Fitting a minibinder to a Frankia RICIN domain

How does a small helical protein hold on to a surface of strands and loops where charged side chains, amides and backbone groups lie among a few hydrophobic ones? Each polar group it covers gives up water and needs something in return, and each nonpolar side chain it brings has to fit. This is the problem posed by our target, a RICIN domain-containing protein from Frankia, whose sequence here may represent just one domain.

Target sequence: MAHPTAPPPQRPAGPAVAAPPAVAAPAQGVLGRTFTDVATHSCLDSNAQGQVYTLGCNQGNYQHWVYAAGNDGVRLRNAQTNNCVGSRANPAPDGTRYQGTVYAIGCDGGAAQLWTTSSDGAGMTFRNAATGECLDSNADGRVYTQGCNHGDYQRWG

The starting design, an 88-residue minibinder: VSEVDLDALDELLLPLQRGRSTPAQLLYVFLIMNEDYFRELSDEEVREKFREVFEEFRRRAEERGIDLDVDEDEIYEAFREAVEDLRR

Computed backbone of the complex, before any changes:
């Protein structure tokens, strides 16, 4: 959680894309769409430094994501910063894995910024193509990846 | 963790090669990727490790034909401030 002091403006912090199910067009003047964590009802957010977290939904461009679907998955580009969400695994020495780090940097076409999606009636999941882990959050507003678990913290609406 | 994940620098060079991120932003993200390591260092240790990381970043950038035309000390000041924020 850290809604730590953000640079100006706060932290955090194109058209709608199709897969998963149809995405409503954003309000005029705001590109992209929001993604709300089903468990917390907080919106995915990012800032100019490249941190990614959730905050209460505020309709700002730092919470809007241009959802670019391709043949092999989707990329999430922040409407304010133009950065893409990526992830990197954190393996532990004993063969287990800590939660993966989620960050936003310039869009580079690489697998760490590519997410495959699946949807059920409760929401959409994002599985990272480089690590195999799913985008996850918690009640403190932290965003990370970890093993895909079918839980509402890994569902985004 | 007894050392930083220097191989993360290879991922961070991709947007640099495409002109979509700055060295300062990428080294901040490197800190995010290694925050547990940096959180425990003294100020002197942070400066020393930053120098090592910056030189490795420059070396890997040069291998890819990128000439980093940046002031290491300016980037260090931003990096140091971010580490101080972690310590709170």
């Amino acid at each position: 959680m850290a809604h730590p002091t953000a640079p100006p403006p706060q932290r955090p912090a194109g058209p709608a894309v199709a897969a998963p199910p149809a995405v409503a067009a954003p309000a005029q003047g705001v590109l992209g769409r929001t993604f709300t964590d089903v468990a917390t009802h907080s919106c995915l957010d990012s800032n100019a430094q490249g941190q990614v977290y959730t905050l209460g939904c505020n309709q700002g461009n730092y919470q809007h994501w241009v959802y670019a679907a391709g043949n092999d998955g989707v990329r999430l580009r922040n409407a304010q910063t133009n950065n893409c969400v990526g992830s990197r695994a954190n393996p532990a020495p004993d063969g287990t894995r800590y939660q993966g780090t989620v960050y936003a940097i310039g869009c580079d076409g690489g697998a760490a910024q590519l997410w495959t999606t699946s949807s059920d009636g409760a929401g959409m999941t994002f599985r990272n193509a480089a690590t195999g882990e799913c985008l996850d959050s918690n009640a403190d507003g932290r965003v990370y990846t970890q093993g895909c678990n079918h839980g509402d913290y890994q569902r985004w609406g | 963790v007894s050392e930083v994940d220097l191989d993360a620098l290879d991922e961070l060079l991709l947007p640099l090669q495409r002109g979509r991120s700055t060295p300062a932003q990428l080294l901040y993200v490197f800190l995010i990727m290694n925050e547990d390591y940096f959180r425990e260092l003294s100020d002197e240790e942070v400066r020393e490790k930053f120098r090592e990381v910056f030189e490795e970043f420059r070396r890997r950038a040069e291998e890819r034909g990128i000439d980093l035309d940046v002031d290491e000390d300016e980037i260090y000041e931003a990096f140091r401030e971010a580490v101080e924020d972690l310590r709170r």

All structures here are models, and every effect on binding is predicted from them, with nothing measured.

At the start, the binder's first helix runs past the target's R88, Y103, I105 and D108. The following loop meets the target's G106 and C107, and the second helix reaches its Q49, Q51, R88, Y103 and I105. Each round makes replacements in the reference, the best binder so far, and is compared with it.

Round 1 tries D5->E/P15->F. D5 forms a salt bridge with the target's R88, while P15, in the first helix, rests against its I105, G106 and D108. The predicted effect is strongly negative, and the variant has no reliable docking position. Glutamate keeps the charge, so suspicion falls on the bulky phenyl ring replacing a compact proline, but the two changes are not separated.

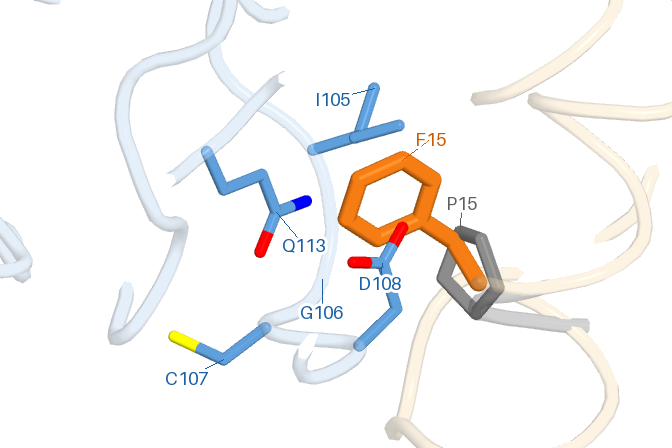
P15->F laid onto the earlier pose near target I105, G106 and D108, with the old side chain gray, the new one orange and target residues blue. These views use one predicted model apiece and draw its polar contacts as dashes; the text follows the consensus of the predictions, so the two can differ.

In round 2, I32->E replaces a second-helix residue that lies against the target's Q51. The variant scores far below the reference. E32 does make a hydrogen bond to Q51, but this probably fails to repay the loss of nonpolar contact and the cost of partly stripping water from a charge.

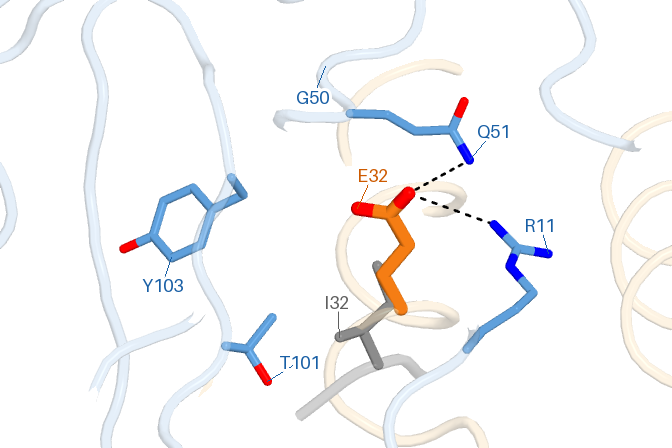
I32->E beside target Q51, T101 and Y103.

Round 3 combines L14->Q/Q25->E. L14 leans on the target's D108, and Q25, in the second helix, grazes its A48, Q49, N83, A104 and I105. Predicted affinity is much lower. Q14 still meets D108, whereas E25 keeps no consistent contact. A charge may be unwelcome at 25, or the leucine may be missed.

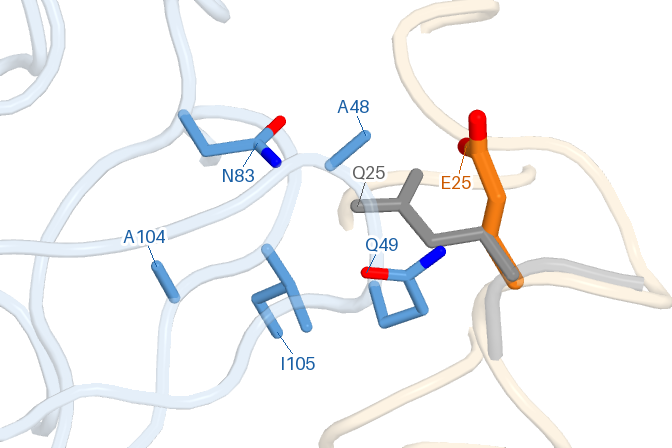
Q25->E near target A48, Q49, N83, A104 and I105.

Round 4 brings Q25->R/I32->T, changing that same lightly engaged glutamine and the isoleucine next to the target's Q51. The pair is predicted to be severely damaging, and the model cannot place the binder with confidence. Arginine could crowd the space around 25, while threonine offers less nonpolar surface at 32. Either could be responsible.

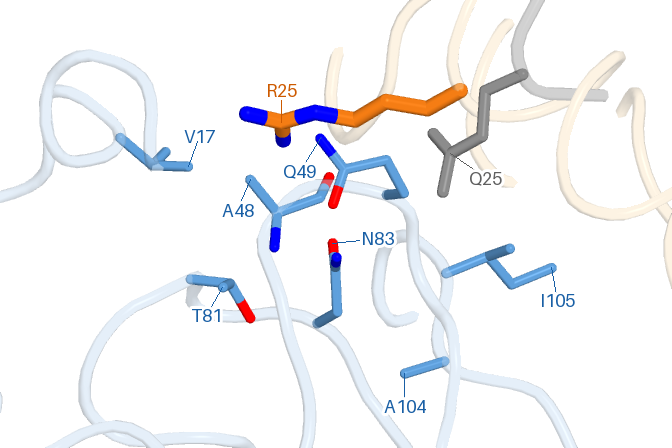
Q25->R near target A48, Q49, N83 and I105.

The replacements in round 5 are D7->Y/P15->L. D7 only brushes the target's R88, and P15 sits over its I105, G106 and D108. The predicted effect is sharply negative, again without a dependable pose. Both variants that enlarge position 15 behave this way, suggesting a close fit around proline, though each carries a second change.

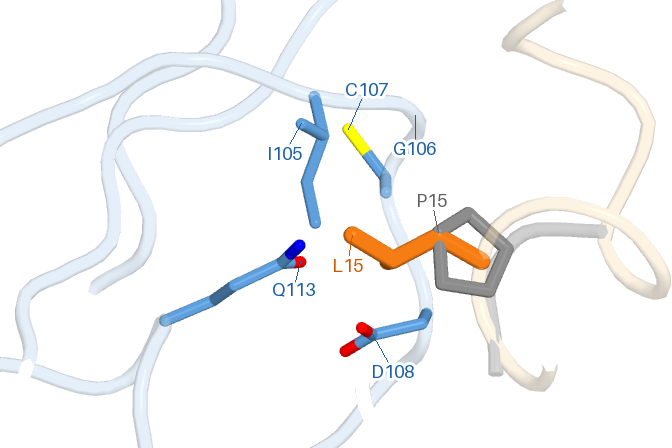
P15->L laid onto the earlier pose, by target I105, G106 and D108.

Round 6 tests D7->R alone, at the first-helix position that skims the target's R88. Predicted affinity falls a long way. R7 finds no lasting partner, and the binder's E11 loses its hydrogen bond to the target's Y103. Charge reversal is a plausible cause: electrostatic forces act beyond touching distance, so an acid can complement R88 where another arginine repels it.

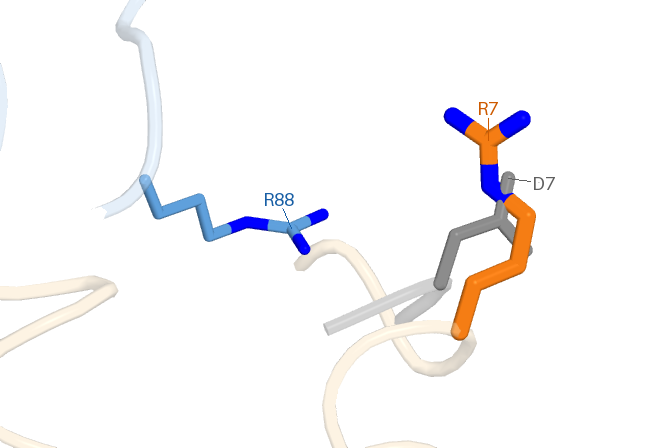
D7->R near target R88.

Round 7 swaps isomers in the second helix with L26->I/I32->L. L26 contacts the target's I105, and I32 its Q51. This variant scores above the reference and takes its place. L32 stays against Q51, but I26 only grazes I105. The binder's L12 also leaves I105, and its E11 loses the hydrogen bond to the target's Y103, so that bond is evidently dispensable. The contacts do not explain the gain. Leucine generally suits a helix better than isoleucine, but here the exchange runs both ways.

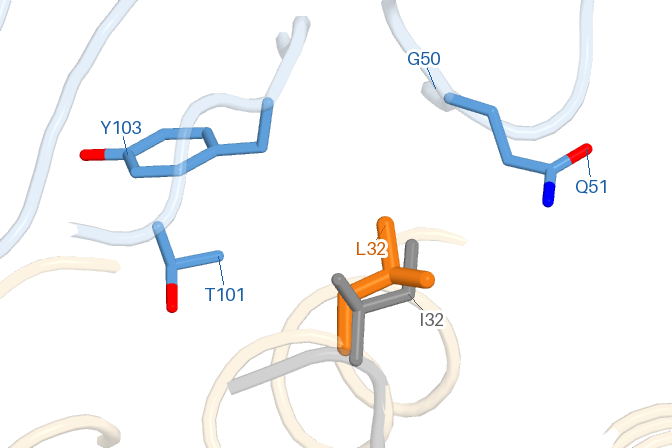
I32->L beside target G50, Q51, T101 and Y103.

In round 8, A8->F enlarges a small first-helix residue that touches the target's R88. The replacement is predicted to be tolerated, with no clear gain, and the reference stays. F8 reaches both R88 and the target's Y103, but the binder shifts, and its M33 trades Y103 for the target's T101. The ring seems to redistribute contact more than improve it.

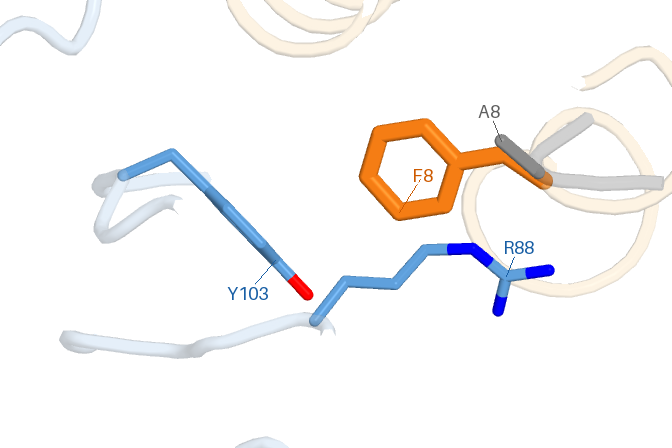
A8->F with target R88 and Y103.

Round 9 pairs D7->G/L14->F, altering the acid near the target's R88 and the leucine against its D108. Predicted affinity is lower. G7 has no regular contact, F14 hardly reaches D108, and the binder's R18 loses its hydrogen bond to the D108 backbone. Glycine removes a charge and tends to loosen a helix, while the ring may fit poorly, so the loss could arise at either position.

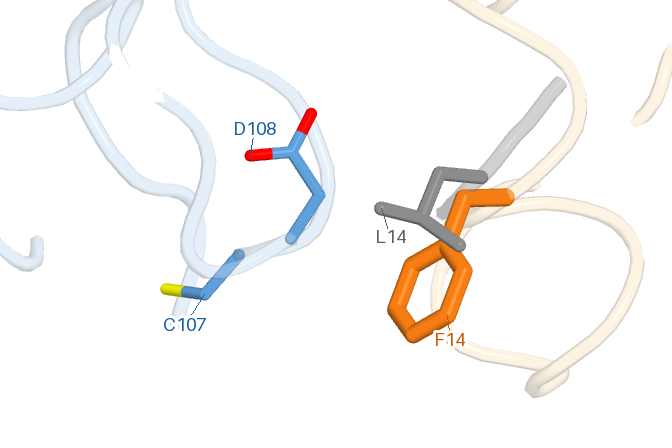
L14->F next to target C107 and D108.

Round 10 makes R18->L/L32->N. R18, in the first helix, hydrogen-bonds to the backbone of the target's D108, and L32 covers its Q51. The predicted effect is negative. L18 touches D108 but cannot hydrogen-bond through its side chain, and N32 makes only glancing contact with the target's Q49, G50, Q51 and T101. The binder's Y28 also stops leaning on Q51, though its L12 returns to the target's I105. The result fits a nonpolar preference at 32, without excluding a cost at 18.

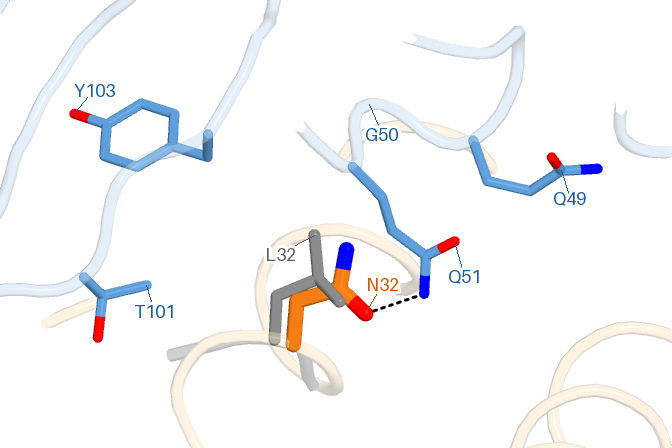
L32->N among target Q49, G50, Q51 and T101.

Round 11, L14->F/R18->T, changes two residues facing the target's D108, the leucine against it and the arginine bonded to its backbone. The combination scores below the reference. F14 keeps contact and the binder's L12 regains the target's I105, but T18 loses steady touch with the target. Threonine is probably too short, although phenylalanine at 14 is also shared with round 9.

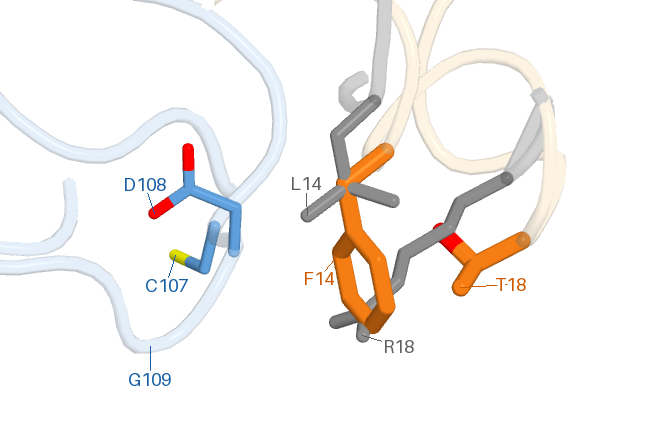
L14->F/R18->T near target C107, D108 and G109.

In round 12, D36->R replaces a second-helix residue with no persistent target contact. The change is predicted to be advantageous and is carried into the reference. R36 now lies against the target's Y98. Arginine's length and flat, positive tip suit an aromatic ring, so it likely extends the interface to a residue that aspartate cannot reach. Here the gain belongs to a single replacement.

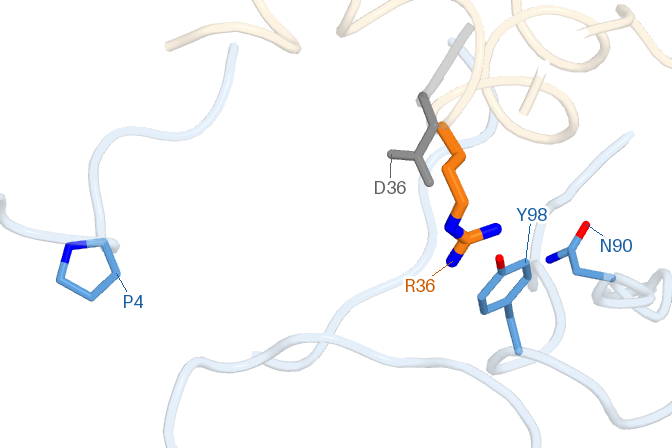
D36->R with target N90 and Y98.

Round 13 tries S21->L in the loop between the first two helices, where serine hydrogen-bonds to the backbone of the target's G106. Predicted affinity is far lower, and no trustworthy pose emerges. Leucine lacks the hydroxyl and needs more room, a likely double penalty so close to the target's main chain.

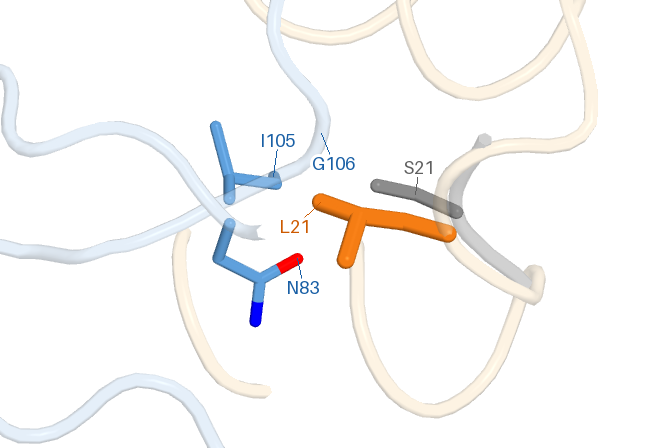
S21->L laid onto the earlier pose, near target N83, I105 and G106.

Round 14 introduces M33->I/D85->E. M33, in the second helix, touches the target's R88 and Y103, while D85, in the fourth, has no sustained contact. The predicted effect is positive, and both replacements join the reference. I33 keeps those partners and adds the target's T101, and the binder's L12 now meets Y103. A stiffer, branched side chain may fill this patch better. E85 remains off the interface, making I33 the likelier contributor, though it is not tested alone.

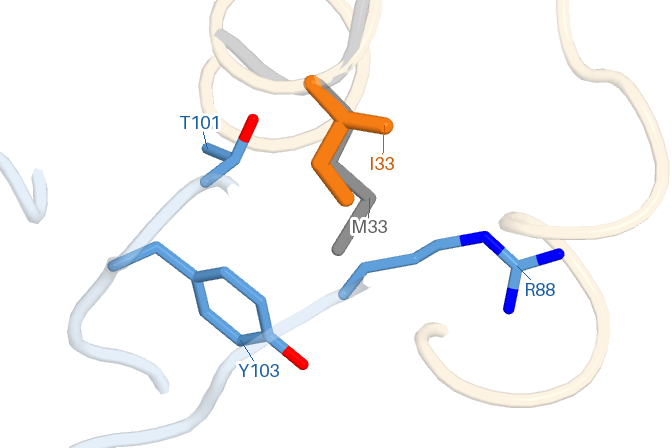
M33->I against target R88, T101 and Y103.

Round 15 makes R18->K/R20->N. R18 lies against the target's D108 and bonds to its backbone, and R20, in the loop, touches its G106 and bonds to its C107 backbone. Predicted affinity is essentially unchanged, so the reference is kept. K18 loses the hydrogen bond but stays against D108, while N20 preserves both interactions. Apparently neither position strictly requires arginine, and a long, positive side chain may be enough at 18.

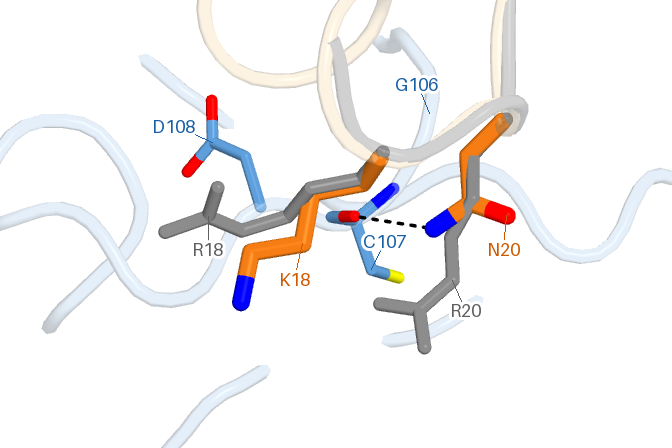
R18->K/R20->N along target G106, C107 and D108.

With S21->I, round 16 returns to the serine bonded to the target's G106 backbone. The replacement is predicted to be highly damaging. I21 contacts the target's I105 instead, and the binder's L12 moves from the target's Y103 to I105. Together with round 13, this suggests that hydrophobic bulk cannot stand in for a small hydrogen-bonding group here.

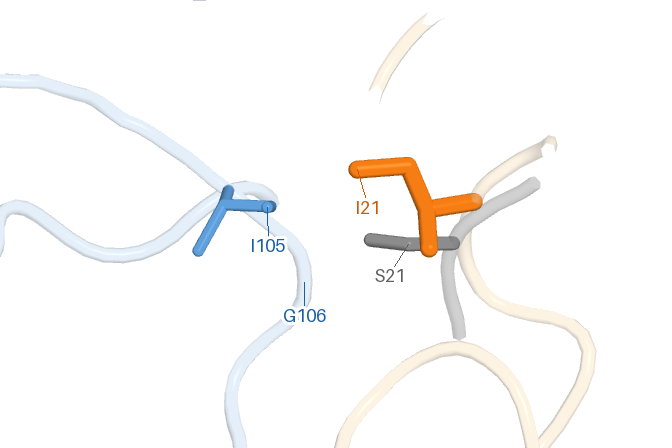
S21->I beside target I105 and G106.

Round 17 tries I33->E/R36->Y. I33 nestles among the target's R88, T101 and Y103, and R36 rests on its Y98. The variant scores far below the reference, and its placement is uncertain. Although glutamate might in principle pair with R88, it puts a charge where a nonpolar group fits, and tyrosine may not reproduce arginine's contact. Their shares of the loss are unknown.

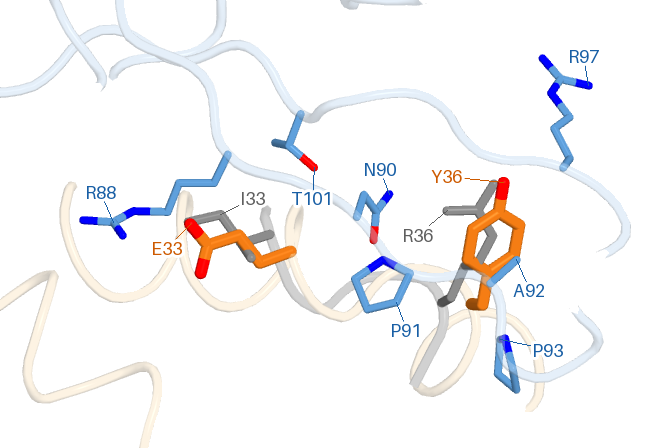
I33->E/R36->Y near target R88, N90 and T101.

The best design overall comes from round 14 and carries L26->I/I32->L/M33->I/D36->R/D85->E. Its predicted affinity is much higher than that of the start, and its interface is modelled with confidence.

Final sequence: VSEVDLDALDELLLPLQRGRSTPAQILYVFLLINERYFRELSDEEVREKFREVFEEFRRRAEERGIDLDVDEDEIYEAFREAVEELRR

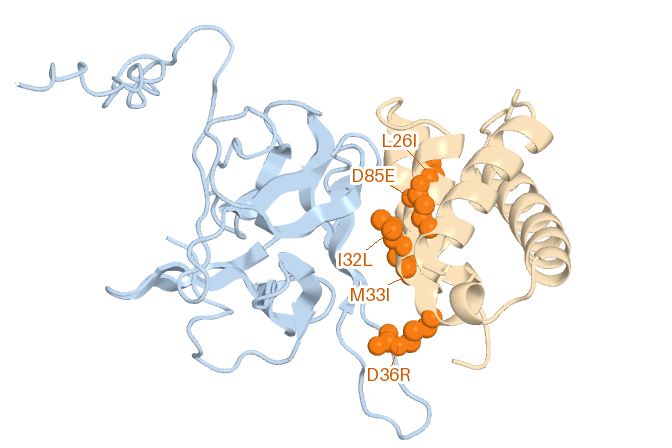
The final complex, with the target pale blue, the binder pale orange and side chains that differ from the start as orange spheres.

For this target, the predictions favor a nonpolar face on the binder's second helix, with L32 against the target's Q51, I33 across its R88, T101 and Y103, and V29 over its Y103 and I105. Flanking these, the binder's Y28 hydrogen-bonds to Q51 and its R36 reaches the target's Y98. At the other edge they favor a compact P15 and a small, polar S21 by the target's G106, with some latitude for polar side chains at 18 and 20. Near the target's R88, the favored design keeps the salt bridges from D5 and E11 and the acid at 7.

The clearest things to avoid, by these predictions, are arginine at binder position 7, a large hydrophobe at 21 and an acid at 32. Paired replacements add more tentative warnings against bulk at 15, phenylalanine at 14, charge at 25, small polar residues at 32 and an acid at 33.